The target is a DUF7674 domain-containing protein from Devosia: MTIARKTMFEPLIETLPGFRPMREAFVEKWTGNAHNHFEAPGDLPEYLLLGDLARWLIDLLNAGSVEDVRSALVVVDRWLLEGDHYVQEAAMLGFIETLQNNIEDDQTRQRFFDLLGPEGQHWWKKLDRFWTKGEHLVDERKLPAEKQATWTISQVVNIPLWRAGRKRDGAEDE

The starting design is a 76-residue, three-helix minibinder: MSLTEKVEEFQEELLDKAEEYLEENGHDIEGMRKFSNEVAEEFGEEQGANPDVTLVYKSTAKRVWFHIARIEQELE

Predicted starting complex, target first:
């Protein structure tokens, strides 16, 4: 069962109903303005909404609403484990990275880390070590050894990056 | 042009510039991150983007360079 971009927020709203107004405002912002709209509902910049979620959960934790934060982080863990390519990236780059960049003190960082599920904790550590030490982002738990040597990134790989790799094969003489 | 199409155009431009950047500067994760943000800001400025749309380009740039960094690390 794969969690899709279009439906990823329903379980979160069920668990944390206060998120519904935030999501509704986000959709209105990106579909209700003739100058800055996306053509399809599946094209919204959900990375930005996940950043907003991260900042809101920091506020909730600081206000003592620990169980609300815990409930939301269970959903984030499912996104990381069961999400499609976009959902997994949004959870890593939109949500976890925003937490890391917006929590200033070590005690609060540790509190948040302790509330994350197993996938959240795994990716928190990898992102942190990637940013601070340049360590690999490869999920060693899922490496098919032979396939990884051919630069086979996920099936929903950024097609432009794949194209850039192809350009190196053919056009270096000039 | 829709924002979807503008984002696709931005991604293609960023990849072309990233390829040049890596050939000239090598594989520096911090440098690539800074470069990608600068390209997003320049693209937004050239397109007359408001601050919210510029954030879309910056978010897109983060995703692109994340994938570039992953590919480079897999080559090691």
């Amino acid at each position: 069962m794969t969690i899709a971009r279009k439906t990823m927020f329903e379980p979160l709203i069920e668990t944390l109903p206060g998120f519904r107004p935030m999501r509704e405002a986000f959709v209105e912002k990106w579909t209700g303005n003739a100058h800055n709209h996306f053509e399809a509902p599946g094209d919204l910049p959900e990375y930005l909404l996940l950043g907003d979620l991260a900042r809101w959960l920091i506020d909730l934790l600081n206000a003592g609403s620990v169980e609300d934060v815990r409930s939301a982080l269970v959903v984030v863990d499912r996104w990381l484990l069961e999400g499609d390519h976009y959902v997994q990236e949004a959870a890593m780059l939109g949500f976890i990275e925003t937490l890391q960049n917006n929590i200033e003190d070590d005690q609060t960082r540790q509190r948040f880390f302790d509330l994350l599920g197993p996938e959240g904790q795994h990716w928190w550590k990898k992102l942190d070590r990637f940013w601070t030490k340049g360590e690999h982002l490869v999920d060693e738990r899922k490496l098919p050894a032979e396939k990884q040597a051919t630069w086979t990134i996920s099936q929903v790989v950024n097609i432009p990056l794949w194209r850039a790799g192809r350009k190196r094969d053919g056009a270096e003489d000039e | 042009m829709s924002l979807t199409e503008k984002v696709e155009e931005f991604q293609e431009e960023l990849l072309d510039k990233a390829e040049e950047y890596l050939e000239e500067n090598g594989h520096d994760i911090e440098g690539m991150r800074k470069f990608s943000n600068e390209v997003a800001e320049e693209f937004g400025e050239e397109q007359g983007a408001n601050p919210d749309v510029t954030l879309v380009y910056k978010s897109t740039a983060k995703r692109v360079w994340f994938h570039i960094a992953r590919i480079e690390q897999e080559l090691e």

Binder helix 3 supplies most of the starting interface. It runs from a hydrophobic patch around target W30, P45 and L48, past the target's acidic E89 and E97, to a second patch at target F130, W131 and L137. All structures here are predicted, and each mutation's effect is inferred from the modelled interface rather than measured. Every step starts from the best design so far, called the parent sequence.

## Step 1: R33H/S59R/A69H

Predicted affinity falls with R33H/S59R/A69H. In the parent sequence, binder R33 pairs with target E97, while the small S59 and A69 sit against target L48 and F130. Lost charge or crowding could be responsible, but the variant cannot be placed reliably.

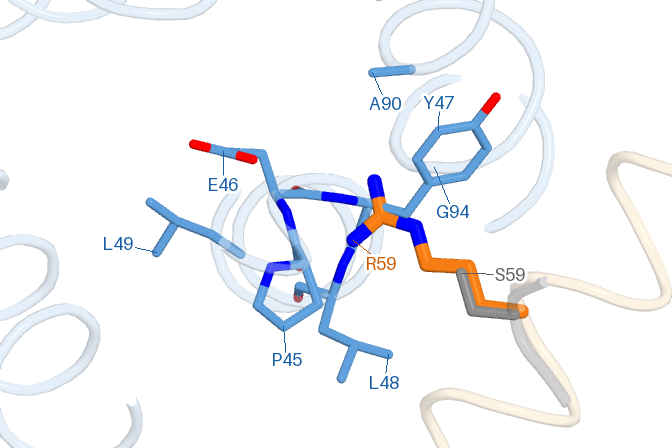
S59R overlaid on the parent pose near target Y47 and L48, with the old side chain gray, the new one orange and target residues blue. Dashes in these pictures mark polar contacts in a single prediction; the description keeps to bonds found in a majority of the models.

## Step 2: V53K/H67L/L75Y

V53K/H67L/L75Y ranks far lower and has no dependable pose. Binder V53 originally rests on target N36, and L75 has no stable partner. Leucine cannot reproduce H67's hydrogen bond to target E89, which may be part of the cost.

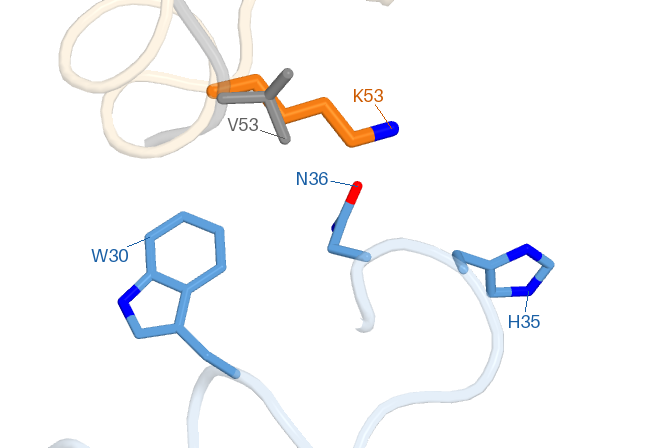
V53K overlaid on the parent pose beside target W30, H35 and N36.

## Step 3: E19R

E19R leaves predicted binding essentially unchanged and is not kept. Unlike the glutamate, the arginine grazes target I153 and V157. The pose shifts, adding packing on target H85 and Y86 but losing some on E97.

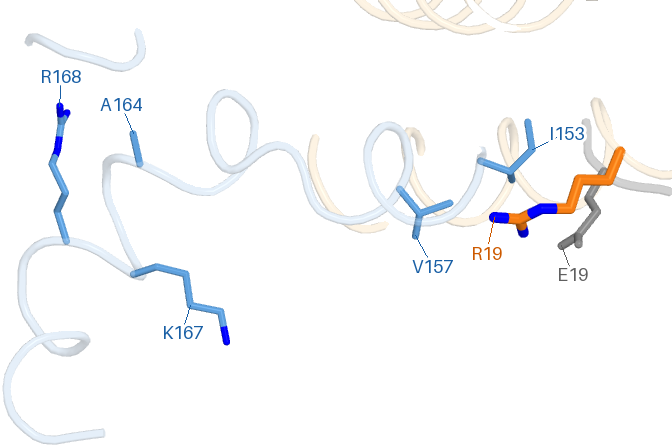
E19R with target I153 and V157.

## Step 4: Q11K

With Q11K, predicted affinity rises, making this the parent sequence. The glutamine has no stable contact and the lysine only brushes target R166, so the benefit looks indirect. As the binder shifts, its E12 and D16 form salt bridges with target R166 and R163, and its L15 meets R163. Engaging helix 1 apparently outweighs lost contacts with target L93 and L137.

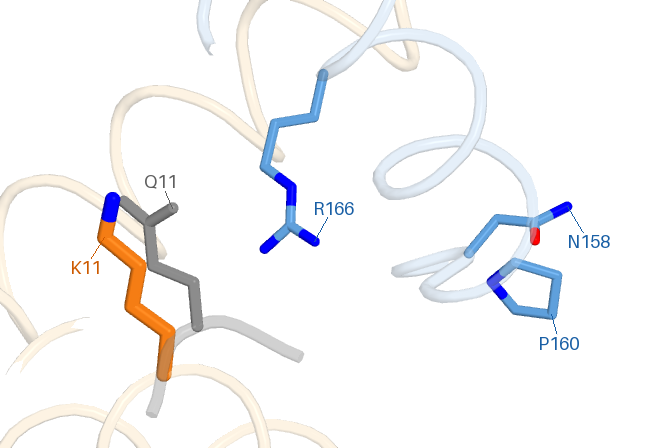
Q11K near target N158, P160 and R166.

## Step 5: L55E

L55E outperforms the parent sequence in silico and is carried forward. Leucine's packing against target L48 dwindles to a light touch, and binder E12 loses its bridge to target R166. The contacts do not explain the gain.

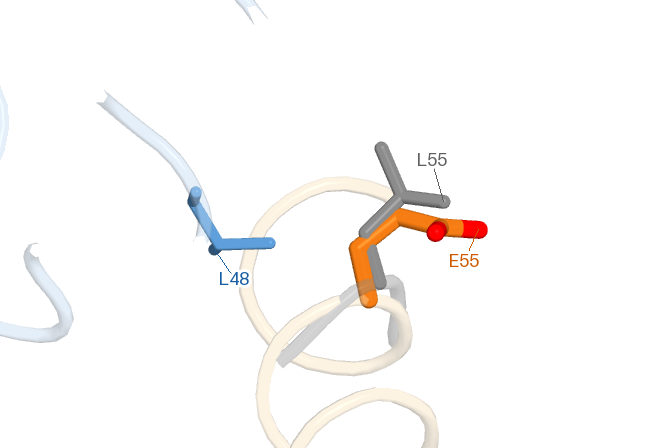
L55E beside target L48.

## Step 6: I29V/W65R/I71E

Computed binding goes up sharply with I29V/W65R/I71E, and all three are kept. Binder E71 lies against target W162, as the isoleucine does, but adds a backbone hydrogen bond that a hydrocarbon side chain cannot make. The smaller V29 keeps target W131 and loses F130, while R65 skims target W131, replacing a tryptophan with no steady partner.

In the shifted pose, binder E12 and D16 both pair with target R166, and binder K62 trades its salt bridge with target E97 for a hydrogen bond to T98. This step alone cannot divide the credit.

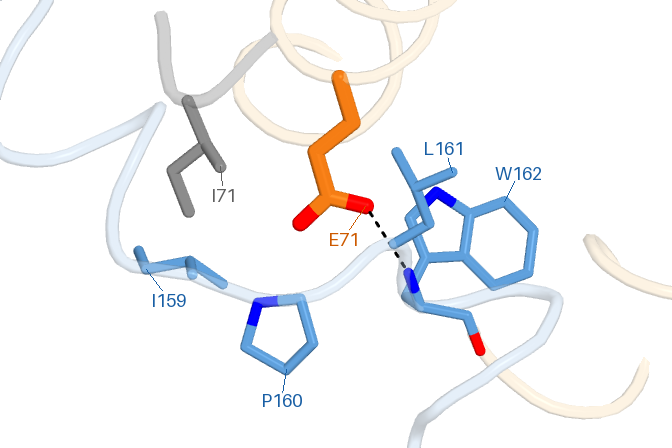
I71E near target L161 and W162, with the old binder overlaid on the new pose.

## Step 7: R70Q

R70Q greatly reduces predicted binding. The arginine rests against target F130, whereas glutamine finds no lasting contact, perhaps because it is shorter. The binder also moves, losing contacts with target W30, T98 and R166.

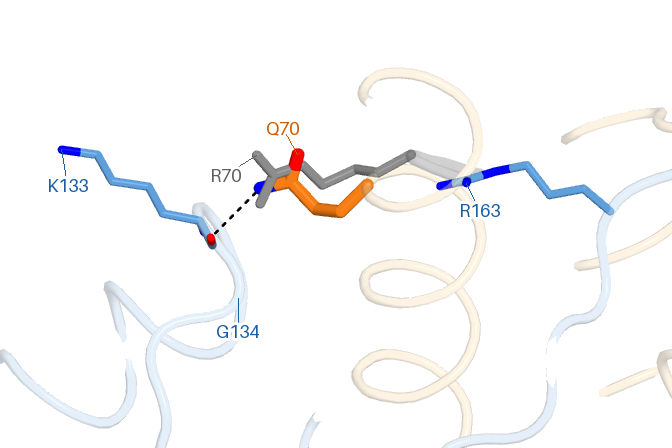
R70Q with target K133, G134 and R163, the old binder overlaid on the new pose.

## Step 8: E30K

E30K ranks about level with the parent sequence, which stays. Neither side chain engages the target steadily. The pose shifts and sheds polar contacts with target R166 and W162, so individual modelled bonds are an imperfect guide to ranking.

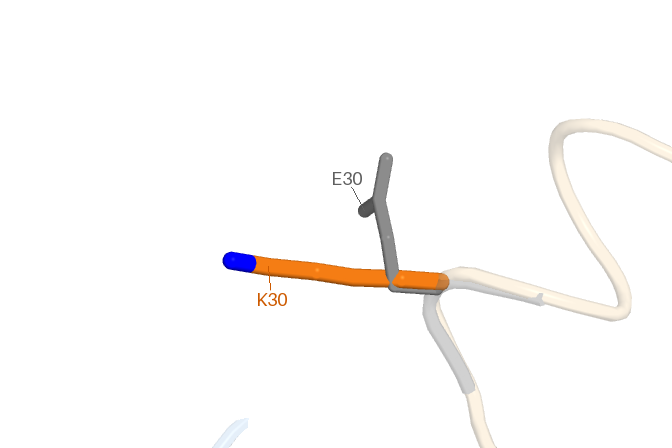
E30K, with no target residue close enough to draw.

## Step 9: V29F/F66P/H67R

Predicted affinity falls steeply for V29F/F66P/H67R. Binder F29 still meets target W131, and R67 turns the hydrogen bond with target E89 into a salt bridge. P66 retains the phenylalanine's contacts with target L93, F130 and W131 but loses L137, and binder L3 leaves target W30 and F38. A proline distorting helix 3 is a plausible cause, though it is not tested alone.

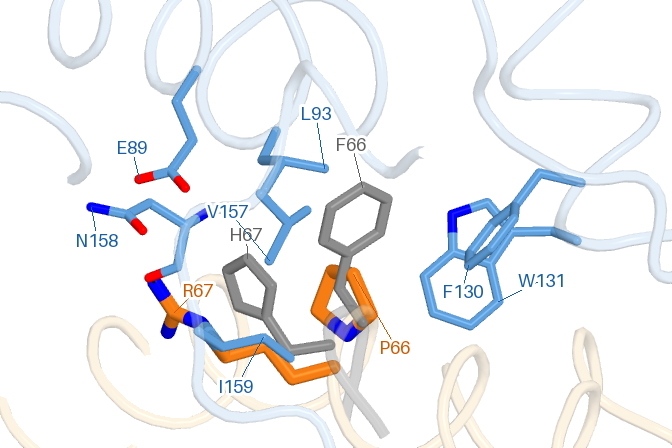
F66P and H67R with target E89, L93, F130, W131 and I159.

## Step 10: L75S

Computed binding holds steady with L75S, which is not adopted. The leucine only grazes target R163 and serine has no stable contact, suggesting that this position contributes little.

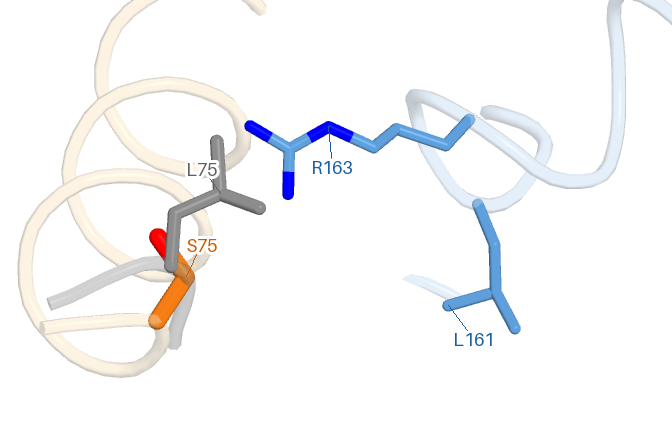
L75S near target L161 and R163.

## Step 11: V53Q/V56A/R63E

V53Q/V56A/R63E underperforms badly in silico. Binder Q53 exchanges packing on target W30 for a hydrogen bond to the H35 backbone, and A56 keeps target W30 but no longer reaches P45. E63 stays against target Y47 but loses the salt bridge to E89, putting an acid near an acid. Both thinner packing and the charge reversal may contribute.

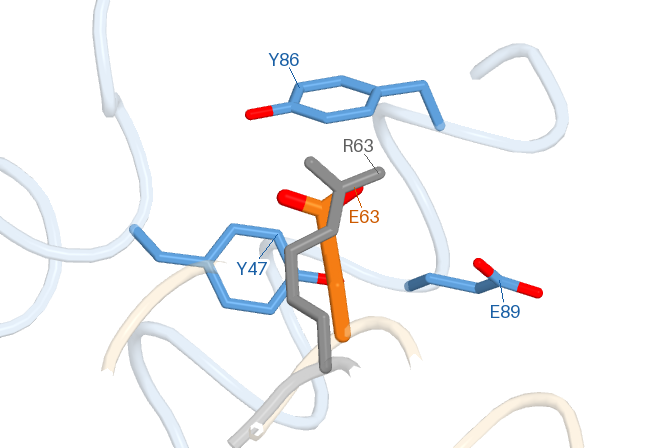
R63E with target Y47, Y86 and E89.

## Step 12: E19R/L22Y/V53A

Predicted binding is much reduced by E19R/L22Y/V53A. Binder positions 19 and 22 lose their light contacts with target R166 and R163, and A53 only skims target W30, where valine packs. The salt bridges to target R166 also disappear. E19R was neutral in an earlier parent sequence, which tentatively points to the other two mutations.

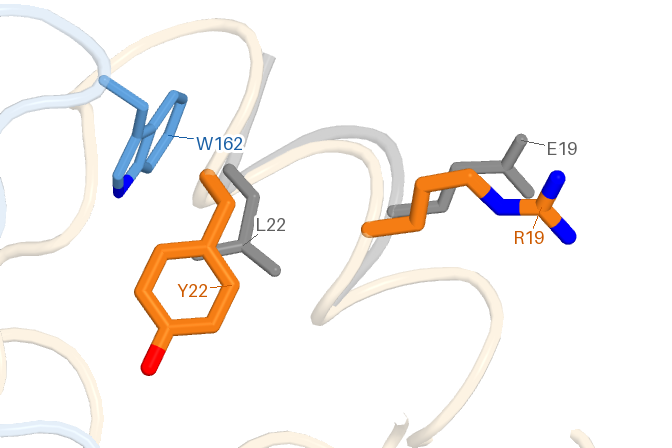
L22Y and E19R with target W162, the old binder overlaid on the new pose.

## Step 13: L15F

L15F ranks far below the parent sequence. Phenylalanine preserves leucine's contact with target R166 and adds W162, so the contacts leave this loss unexplained.

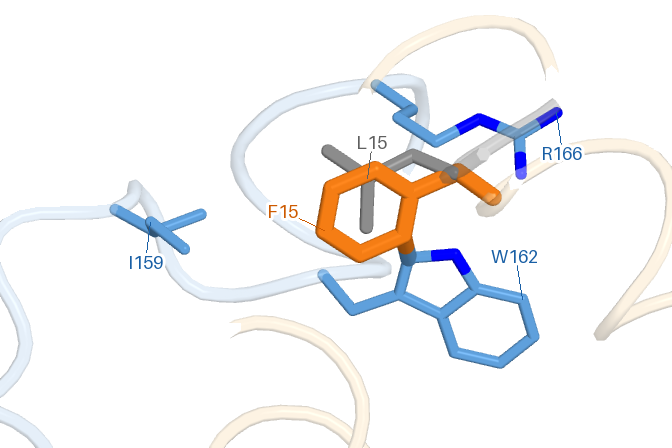
L15F beside target I159, W162 and R166.

## Step 14: V56I

V56I sends computed binding down sharply, leaving no trustworthy pose. The valine fits against target W30 and P45, and there may be no room for even one more carbon.

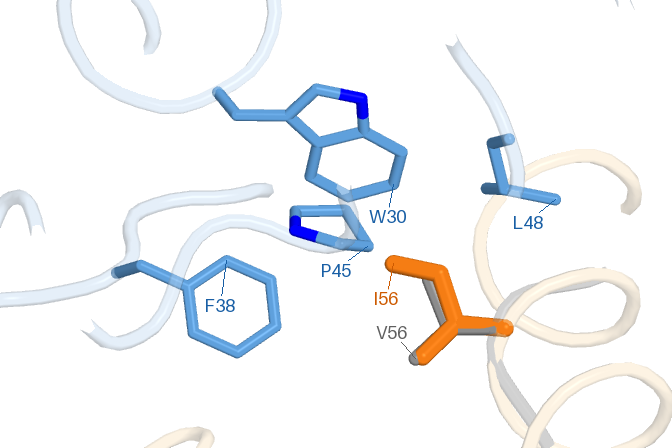
V56I overlaid on the parent pose among target W30, F38, P45 and L48.

## Step 15: Q73E

With Q73E, predicted affinity falls. Glutamine lies against target F130 and H136 and hydrogen-bonds to the backbone of G134 and E135, while glutamate keeps only H136. An amide can donate hydrogen bonds to backbone carbonyls and a carboxylate cannot, which probably accounts for the difference.

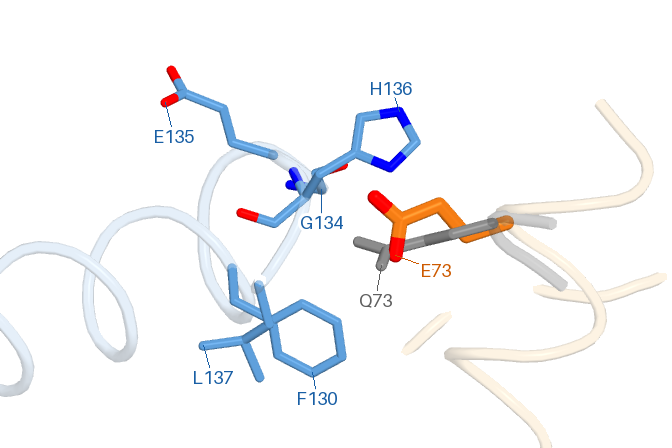
Q73E with target F130, G134, E135 and H136.

## Step 16: E71I

The reversion E71I ranks far lower, with no reliable placement. This isolates one mutation from step 6 and shows that the glutamate matters in the current parent sequence, likely through its hydrogen bond to the target W162 backbone.

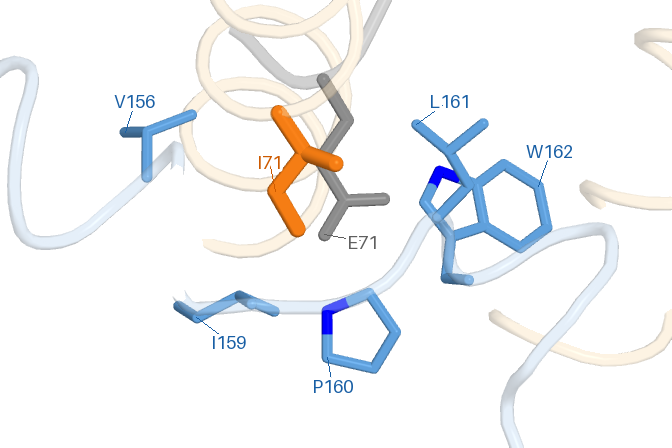
E71I overlaid on the parent pose near target L161 and W162.

## Step 17: V29E/V56A/E71I

V29E/V56A/E71I underperforms by a wide margin in silico, and its pose is uncertain. It alters the binder's contact points for target W131, W30/P45 and W162 together. Since E71I alone causes a large drop, little can be concluded about the other two.

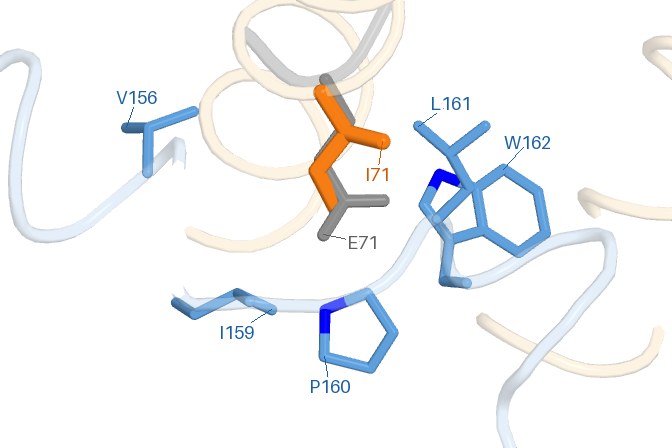
E71I from the triple mutant, overlaid on the parent pose near target P160 and W162.

## Step 18: R70E

R70E strongly reduces predicted binding. The arginine's contact with target F130 vanishes, binder Q73 also leaves that ring, and binder H67 loses its hydrogen bond to target E89. Neutral glutamine also fares poorly here, so losing arginine's reach or charge is a likelier cause than gaining an acid.

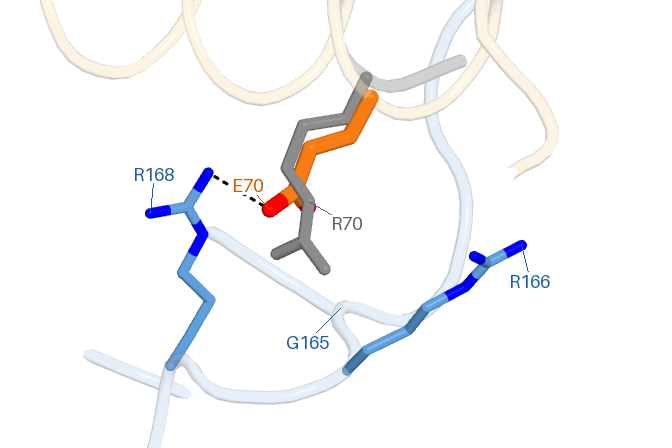
R70E with target G165, R166 and R168, the old binder overlaid on the new pose.

## What this target wants

The best design comes from step 6, carries Q11K/I29V/L55E/W65R/I71E, and ranks far above the start in predicted binding: MSLTEKVEEFKEELLDKAEEYLEENGHDVEGMRKFSNEVAEEFGEEQGANPDVTEVYKSTAKRVRFHIAREEQELE

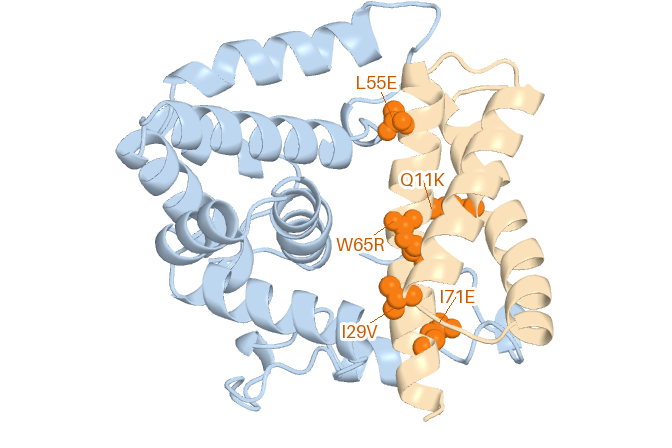
The final complex, with the target pale blue, the binder pale orange and mutated side chains as orange spheres.

The predictions favor a helix 3 that combines close packing with polar groups matched to the target's backbone. Single mutations give the clearest evidence: valine at binder position 56 against target W30 and P45, arginine at 70 against target F130, glutamate at 71 for the target W162 backbone, and glutamine at 73 for the target G134 and E135 backbone. Binder V53 on target W30, F66 in the hydrophobic patch, and R63 and H67 facing target E89 also look worth keeping, although they are only changed in combinations.

On helix 1, the favored design places L3 against target W30 and F38, and sets E12, L15 and D16 around target R166, with K11 apparently helping indirectly. Binder E55 is also preferred, for unclear reasons, while positions 30 and 75 tolerate the changes tried.

The predictions argue against extra bulk at binder positions 15 and 56, replacing R70, isoleucine at 71 and an acid at 73. Less directly, they also discourage an acid at 63 and proline within helix 3.